Designing a minibinder for a GNAT family acetyltransferase from Enterococcaceae

Target: MYTLHTNDTLSLVYKDALDIRKQVFIIEQQVPSEREIDTDEKQAVHFVLYNEQQIPVATVRLLASNDNTMKVQRMAVIKDARRKGYGKILIREIESYVKETKYQKISLGAQVSACDFYRHLGYQEKGDFFWDAGIKHITMTKFIY

Starting binder: NEEERIEKIKRVLREEYGFEESEIAKLSDEELLELADIYEEVREEGLRENASAFIQYMKRKVRSR

Folding the sequences together gives this model.
């Protein structure tokens, strides 16, 4: 199993990332995928995890928020690959990537149910709870040295 | 057990997923267990898009009933 990343929206890696997100969004939500694709696709670094059969099974993207911080967005795992620790693998991969950049902090909007997951990975809550798309969230951050 | 999972998810739906009590009452045990699966996946792996997609789908479904 291996992870690839790209900032090129014409690449096959990006197409795999988008396909994973479309499967998760369309199949489970019954809403057109055009809401899922935004103007930040070209500015983000997209990561895709491939299994031993070279099937794309999980994706996440990183987007620069300011000079010091990258935001984690759009983490998705195909239905048949859930509960295999792939979310953790992707978070570790993006941390390794950020370590090689000028950025010093990773930030994300965590659903409250996910706080323990990110806390165990070394993330800390920052600020107040907020509602996003009708789901309760809190910002979580980790410094990468 | 399933009964504990159902009681837990009902609380999560109210407190974290923005469901009204009347909406929760319209969900079948099977639908509640599906939501419990998503909740547990979020806790275990942080599956943000998976959870957001399914929770929004279930909100729309129950609100149309």
């Amino acid at each position: 199993m291996y992870t690839l990343h790209t900032n090129d929206t014409l690449s096959l890696v990006y197409k795999d990332a988008l396909d994973i997100r479309k499967q998760v969004f369309i199949i489970e939500q019954q809403v057109p995928s055009e809401r899922e694709i935004d103007t930040d696709e070209k500015q983000a670094v997209h990561f895709v995890l491939y299994n031993e059969q070279q099937i794309p099974v999980a994706t996440v993207r990183l987007l620069a928020s300011n000079d010091n911080t990258m935001k984690v967005q759009r983490m998705a795992v195909i239905k048949d690959a859930r509960r295999k620790g792939y979310g953790k693998i992707l978070i570790r991969e993006i941390e390794s990537y950020v370590k090689e950049t000028k950025y010093q902090k990773i930030s994300l909007g965590a659903q409250v149910s996910a706080c323990d997951f990110y806390r165990h990975l070394g993330y800390q809550e920052k600020g107040d709870f907020f509602w996003d798309a009708g789901i309760k969230h809190i910002t979580m951050t980790k410094f990468i040295y | 057990n399933e009964e504990e999972r159902i009681e837990k998810i009902k609380r999560v739906l109210r407190e974290e997923y923005g469901f009204e009590e009347s909406e929760i009452a319209k969900l079948s045990d099977e639908e509640l267990l599906e939501l419990a699966d998503i909740y547990e996946e979020v806790r275990e792996e942080g599956l943000r898009e998976n959870a957001s997609a399914f929770i929004q789908y279930m909100k729309r479904k129950v609100r149309s009933r």

All structures and binding effects here are model predictions, and experiments might show something different.

Q: What happens when the starting binder receives p.Glu44Asp, p.Glu49Arg and p.Phe54Leu?

A: The combination is predicted to be deleterious. The shorter Asp44 loses a salt bridge to target Arg83. Arg49 trades packing against target Arg74 and Met75 for Phe25 and Gln29, forming a salt bridge with Glu28 but approaching the like-charged Arg82. Position 54 has no lasting contact either way. No swap can be singled out, and the starting binder remains the working design.

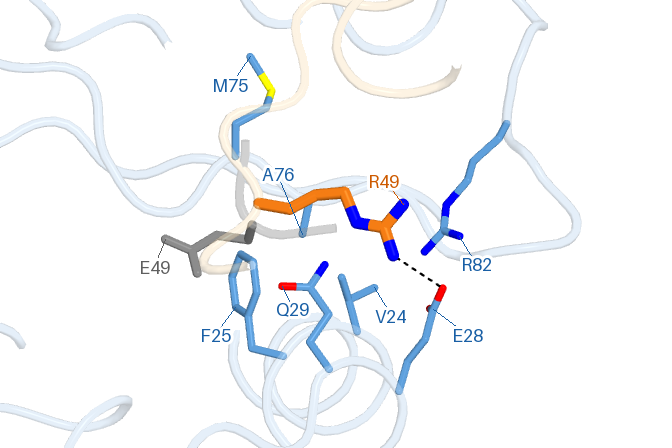
The swap p.Glu49Arg near target Phe25, Glu28 and Arg82, with the old side chain gray, the new one orange and target residues blue. Dashes in these pictures mark polar contacts in a single prediction; the text goes by what most predictions agree on, which may be fewer bonds.

Q: How does p.Glu40Asp fare?

A: It is predicted to be strongly deleterious, and the complex cannot be modelled reliably. Binder Glu40, in helix 3, forms a salt bridge with target Arg83. Aspartate keeps the charge but is one carbon shorter, so it may not reach.

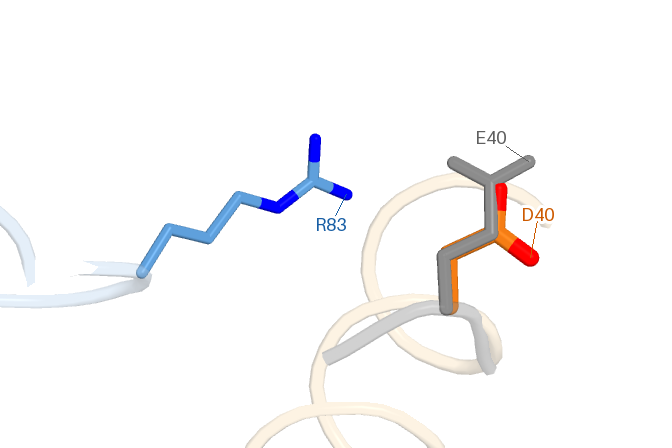
The swap p.Glu40Asp beside target Arg83.

Q: What about p.Asp37Glu, p.Glu41Asp and p.Lys59Leu?

A: Their predicted effect is highly deleterious, leaving the binder's placement uncertain. Binder Asp37 only grazes target Arg83, but Glu41 forms a salt bridge with target Arg82, and Lys59 hydrogen-bonds to the backbone of target Gly134. Shortening the acid or removing the amine could each be costly.

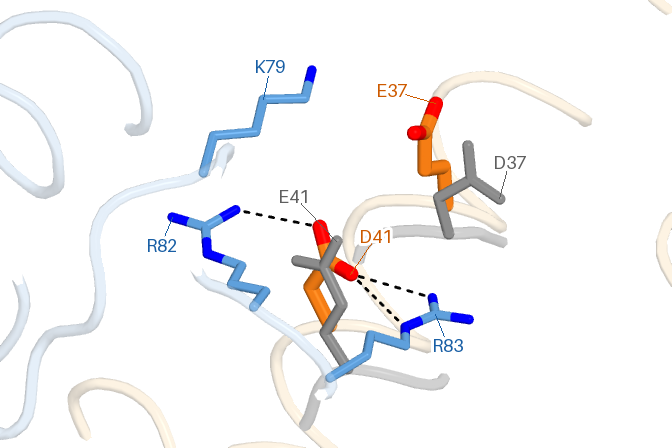
The swaps p.Glu41Asp and p.Asp37Glu near target Arg82 and Arg83.

Q: What follows from p.Gly46Arg, p.Glu49Ile and p.Tyr57Asn?

A: This design is predicted to be severely deleterious, with no dependable binding mode. Binder Gly46, in the loop between helices 3 and 4, hydrogen-bonds through its backbone to target Tyr118, where arginine may not fit. The other swaps disturb binder Glu49 against target Met75 and binder Tyr57 against target Gln29.

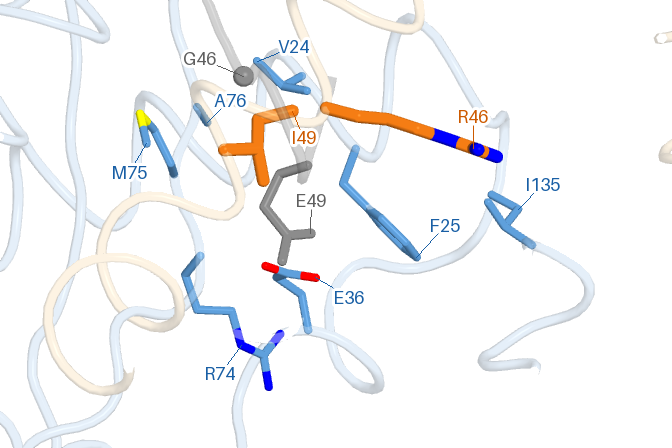
The swaps p.Glu49Ile and p.Gly46Arg, laid onto the earlier pose, near target Phe25, Arg74 and Met75.

Q: What does p.Leu47Glu do?

A: The swap is predicted to be beneficial. Leu47, in the binder's loop, rests against target Val77 and Arg82, whereas Glu47 only brushes target Met75. These contacts do not explain the gain. The working design now carries Glu47.

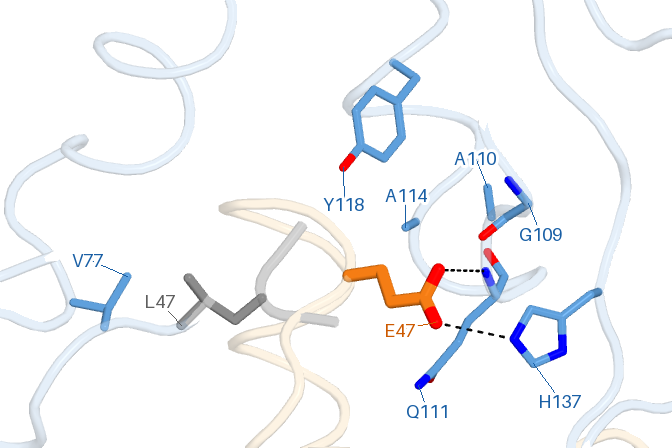
The swap p.Leu47Glu among target Val77, Gln111 and Tyr118.

Q: And p.Glu47Ala?

A: Alanine here is predicted to be deleterious. Both residues make only glancing contact with target Met75, so the cause is unclear. The result does suggest that glutamate offers more than the mere removal of leucine.

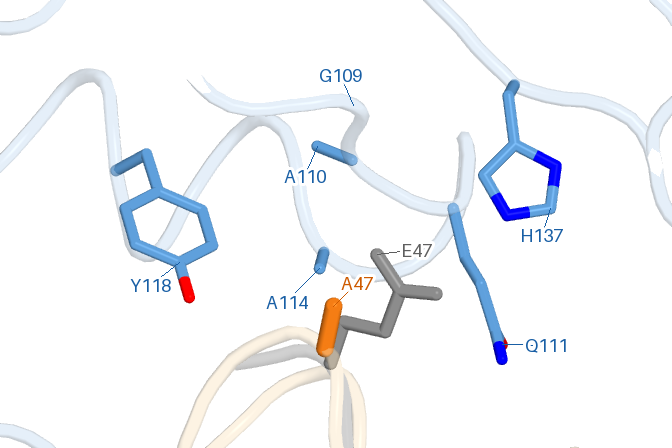
The swap p.Glu47Ala near target Gln111, Ala114 and Tyr118.

Q: How do p.Glu16Leu, p.Val42Ile and p.Arg60Val perform?

A: Together they are predicted to be strongly deleterious. Leu16, in binder helix 1, still lies against target Val112, but loses glutamate's hydrogen bond to Ser113. The larger Ile42 adds contact with target Gln111, while Val60 loses a faint one with target Val31. Binder Asn50 and Ser52 also lose contacts, so the cost may be spread out.

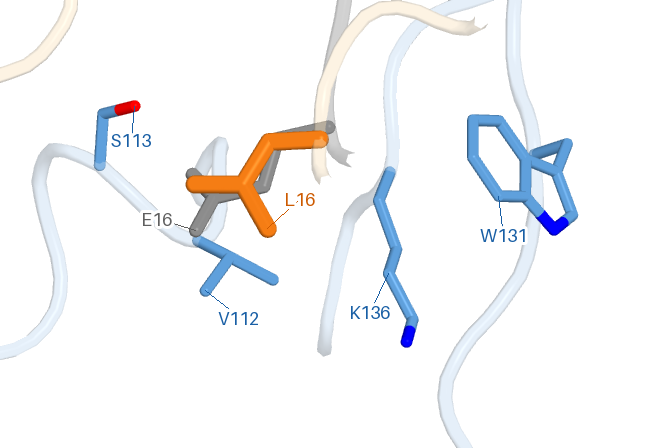
The swap p.Glu16Leu beside target Val112, Ser113 and Lys136.

Q: What is the effect of p.Val42Thr?

A: It is predicted to be highly deleterious, yielding no trustworthy complex. Binder Val42 sits against target Ser113 and Ala114. Threonine has a similar shape but replaces a methyl with a hydroxyl, which may be poorly accommodated in this design's pose.

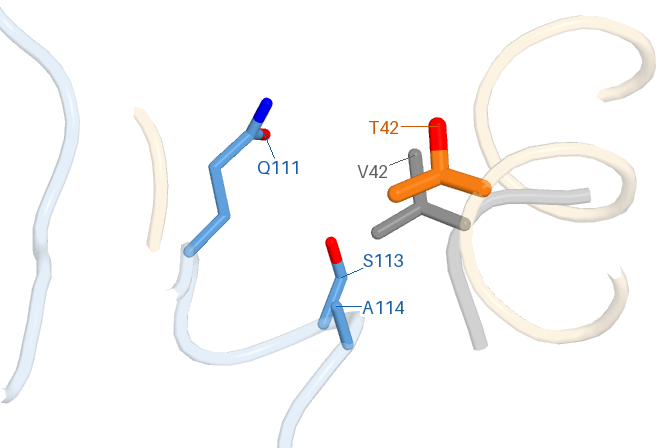
The swap p.Val42Thr near target Ser113 and Ala114.

Q: What comes of p.Glu44Pro, p.Glu49Ile and p.Ala53Leu?

A: The set is predicted to be severely deleterious, and its placement is unresolved. Binder Glu44 has little target contact in the working design, but proline could distort helix 3. Binder Glu49 and Ala53 both meet target Phe25, where branched replacements might fit badly.

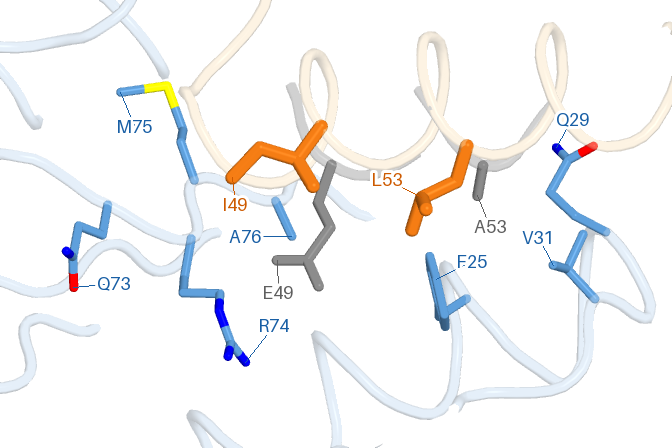
The swaps p.Glu49Ile and p.Ala53Leu, laid onto the earlier pose, near target Phe25 and Met75.

Q: How about p.Glu45Phe, p.Gly46Trp and p.Asn50Thr?

A: A strongly deleterious effect is predicted, with no reliable docking. Binder Glu45 hydrogen-bonds to the backbone of target Arg83 and Lys84, which a phenyl ring cannot do. Trp46 adds great bulk to the loop, and Thr50 alters a residue that nestles against target Val24 and Arg82.

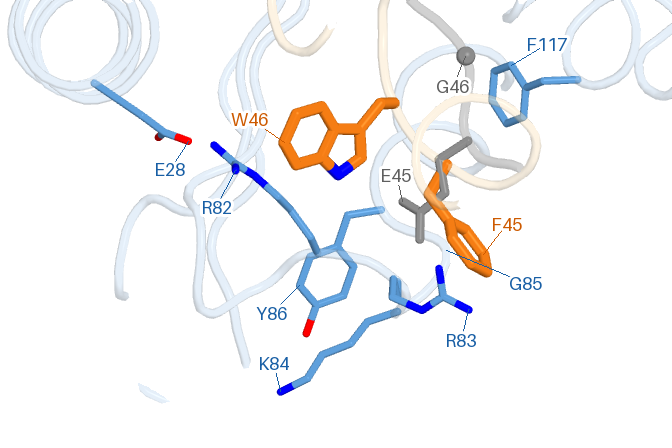
The swaps p.Glu45Phe and p.Gly46Trp near target Arg83, Lys84 and Phe117.

Q: What does p.Glu47Pro bring?

A: Proline is predicted to be highly deleterious. It makes light contact with target Met75 and Val77, but farther away, binder Glu16, Asn50 and Lys59 lose their respective contacts with target Ser113, Arg82 and Gly134. A stiffened loop may misalign the helices.

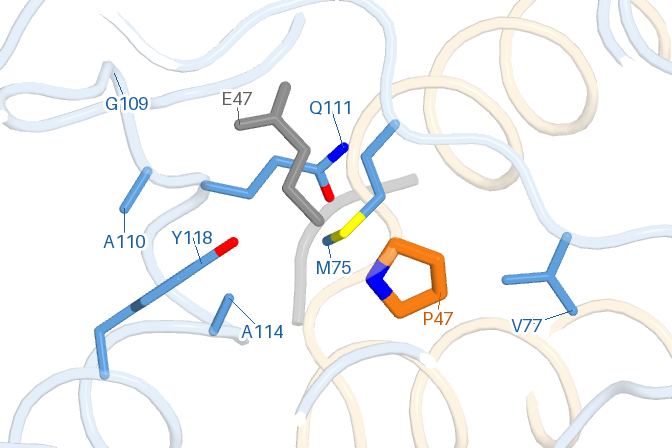
The swap p.Glu47Pro near target Met75 and Val77.

Q: How do p.Glu15Asp, p.Glu47Ile and p.Gln56Arg compare with the working design?

A: They are predicted to be deleterious. Binder position 15 stays peripheral, Ile47 gains packing against target Val77, and Arg56 touches target Ala133 without glutamine's hydrogen bond to its backbone. As with leucine, hydrophobic contact at 47 brings no evident advantage, though the other swaps cloud the comparison.

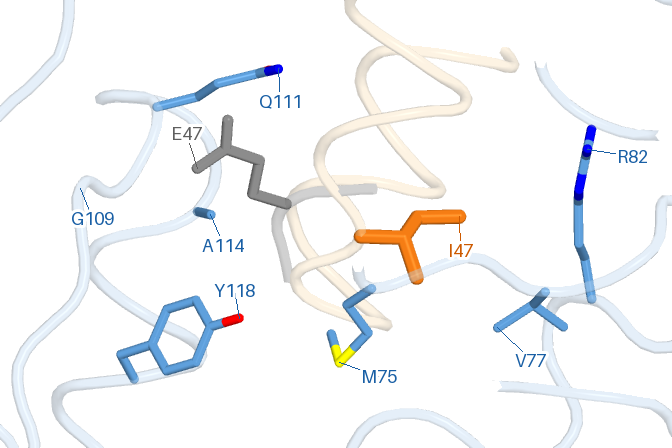
The swap p.Glu47Ile near target Met75, Val77 and Arg82.

Q: What results from p.Glu15Asp, p.Gly46Asp and p.Glu49Arg?

A: This trio is predicted to be severely deleterious, and no credible pose emerges. Binder Glu15 only skims target Trp131 and Lys136. Likelier causes are the charge added at binder 46, beside target Phe117 and Tyr118, or the charge reversed at binder 49, beside target Arg74.

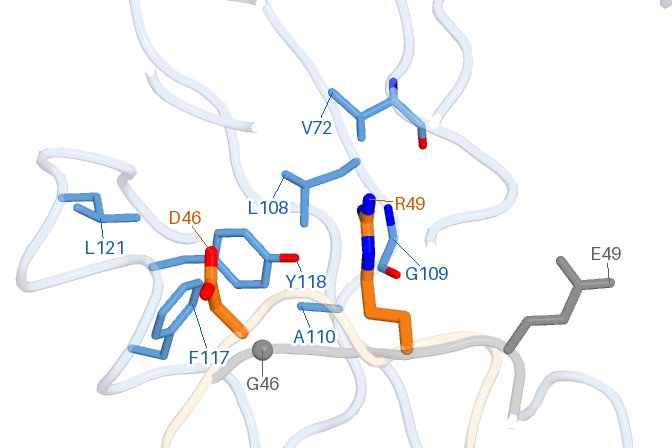
The swaps p.Glu49Arg and p.Gly46Asp, laid onto the earlier pose, near target Phe117 and Tyr118.

Q: What happens with p.Leu35Phe, p.Val42Thr and p.Arg48Glu?

A: The combination is predicted to be beneficial, and the binder shifts on the target. Where Arg48 only grazed target Met75, Glu48 fits against Gln111 and Ala114 and hydrogen-bonds to the Gln111 backbone. Thr42 keeps valine's neighbours, and Phe35 has no lasting target contact. Binder Glu41 and Arg43 gain salt bridges to target Arg83 and Asp116, respectively, while binder Glu16 and Glu45 lose hydrogen bonds. Since Thr42 was deleterious alone, its effect appears to depend on context. All three swaps enter the working design.

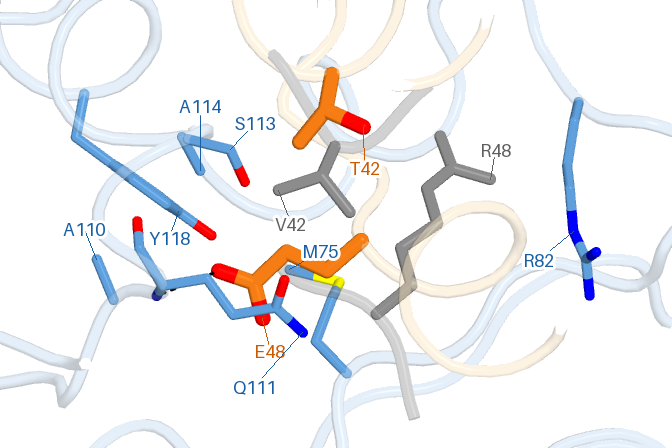
The swaps p.Arg48Glu and p.Val42Thr near target Gln111, Ser113 and Ala114.

Q: What about p.Glu45Met, p.Glu47Ala and p.Glu48Lys?

A: They are predicted to be strongly deleterious, leaving no convincing complex. In the shifted pose, binder Glu45 leans on target Arg83, Glu47 hydrogen-bonds to the backbone of target Arg83 and Gly87, and Glu48 to that of target Gln111. Carboxylates suit exposed backbone NH groups, and these replacements cannot play that role.

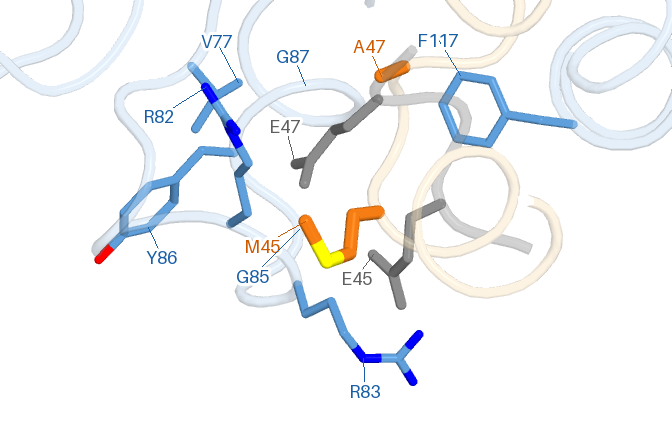
The swaps p.Glu47Ala and p.Glu45Met, laid onto the earlier pose, near target Val77, Arg83 and Gly87.

Q: How does p.Arg43Gln fare?

A: The swap is predicted to be deleterious. Binder Arg43 forms a salt bridge with target Asp116 and backbone hydrogen bonds with Ser113 and Phe117, while uncharged Gln43 simply lies against Ser113. New hydrogen bonds from binder Glu45 and Glu48 apparently do not compensate.

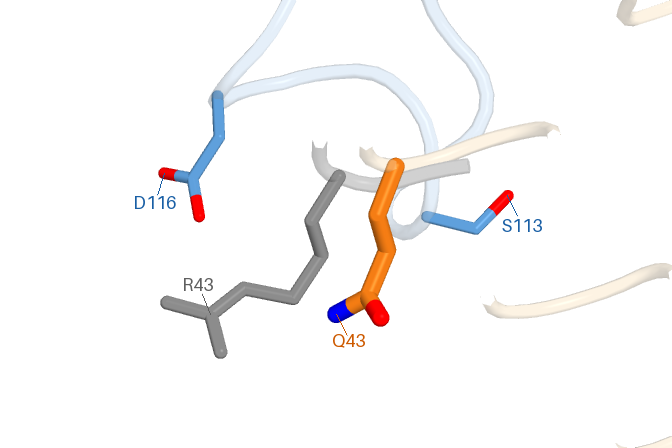
The swap p.Arg43Gln beside target Ser113 and Asp116.

Q: What do p.Glu16Asp, p.Glu49Leu and p.Lys59Arg do?

A: Their joint effect is predicted to be deleterious. Asp16 preserves the existing contacts, and Arg59 gains hydrogen bonds to the backbone of target Ala133 and Gly134. Leu49 fills glutamate's place among target Val24, Ala76, Val77 and Arg82, but loses the hydrogen bond to the Val77 backbone. Binder Glu47 also lets go of target Val77 and Gly87. These losses may outweigh the gains.

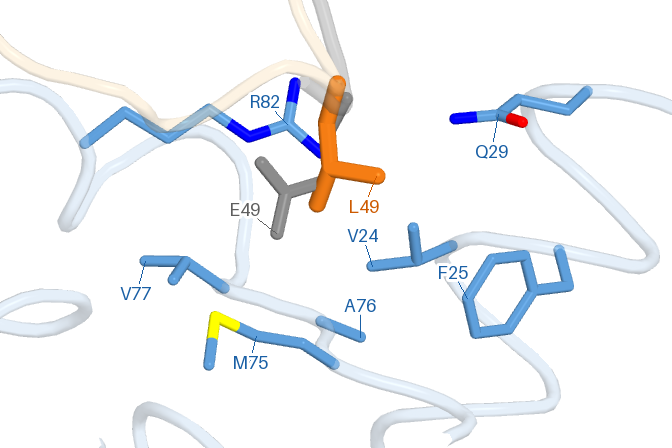
The swap p.Glu49Leu among target Val24, Ala76, Val77 and Arg82.

Q: What is the effect of p.Gly46Met?

A: It is predicted to be severely deleterious, with no reliable placement. Binder Gly46 lies lightly against target Ala114, Phe117 and Tyr118. This lone swap, like the combinations replacing Gly46, suggests that the loop needs glycine's small size or backbone freedom.

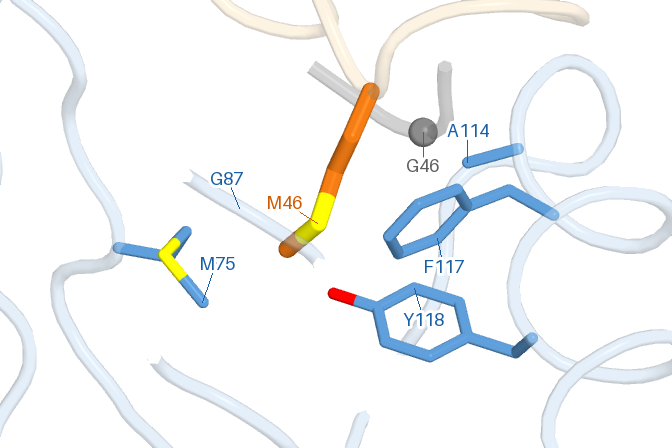
The swap p.Gly46Met near target Ala114, Phe117 and Tyr118.

Q: How do p.Tyr17Phe, p.Arg43Gln and p.Glu48Asp perform?

A: The design is predicted to be highly deleterious. Phe17 still meets target Ile135, but Gln43 loses the salt bridge to target Asp116. The shorter Asp48 stays beside target Gln111 while losing Ala114, and binder Glu47 loses its hydrogen bonds to the target backbone. The decline exceeds that from Gln43 alone, so the other swaps probably contribute.

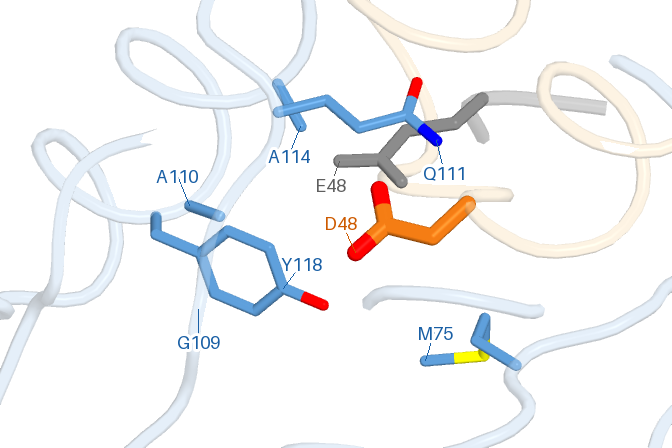
The swap p.Glu48Asp near target Gln111 and Ala114.

The best design overall carries p.Leu35Phe, p.Val42Thr, p.Leu47Glu and p.Arg48Glu. It is predicted to be far better than the starting binder, with a confidently modelled interface.

Final binder: NEEERIEKIKRVLREEYGFEESEIAKLSDEELLEFADIYEETREEGEEENASAFIQYMKRKVRSR

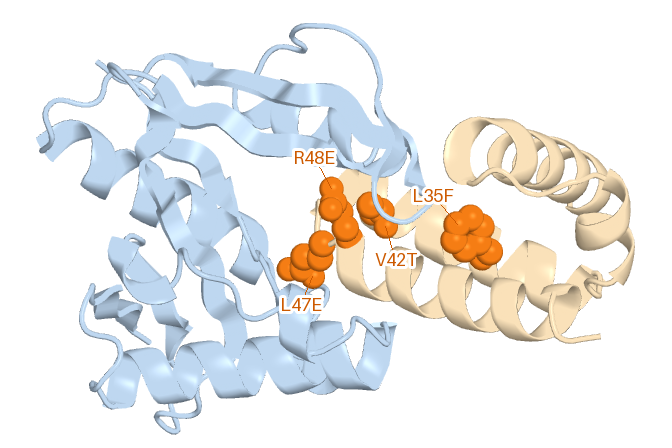
The final complex, with the target pale blue, the binder pale orange and side chains that differ from the start as orange spheres.

For this target, the predictions favor a glycine followed by glutamates, running from the binder's loop into helix 4. Gly46 sits beside target Phe117 and Tyr118, while Glu47, Glu48 and Glu49 hydrogen-bond to the target backbone at Arg83 and Gly87, at Gln111, and at Val77, respectively. Single swaps support the choices at 46 and 47, whereas 48 and 49 were only changed in combinations.

On helix 3, they favor Glu41 and Glu45 against target Arg83, and Arg43 paired with target Asp116. Binder position 42 holds a small branched residue against target Ser113 and Ala114, with threonine favored only alongside Phe35 and Glu48. Binder Glu16 and Tyr17 extend the interface to target Val112 and Ile135, and binder Asn50 and Ser52 hydrogen-bond to target Arg82 and Gln111.

The predictions argue against adding a side chain at 46, placing proline in the loop or removing the charge at 43. Designs that shorten interface glutamates or exchange them for hydrophobic residues also fare worse, even when packing is preserved.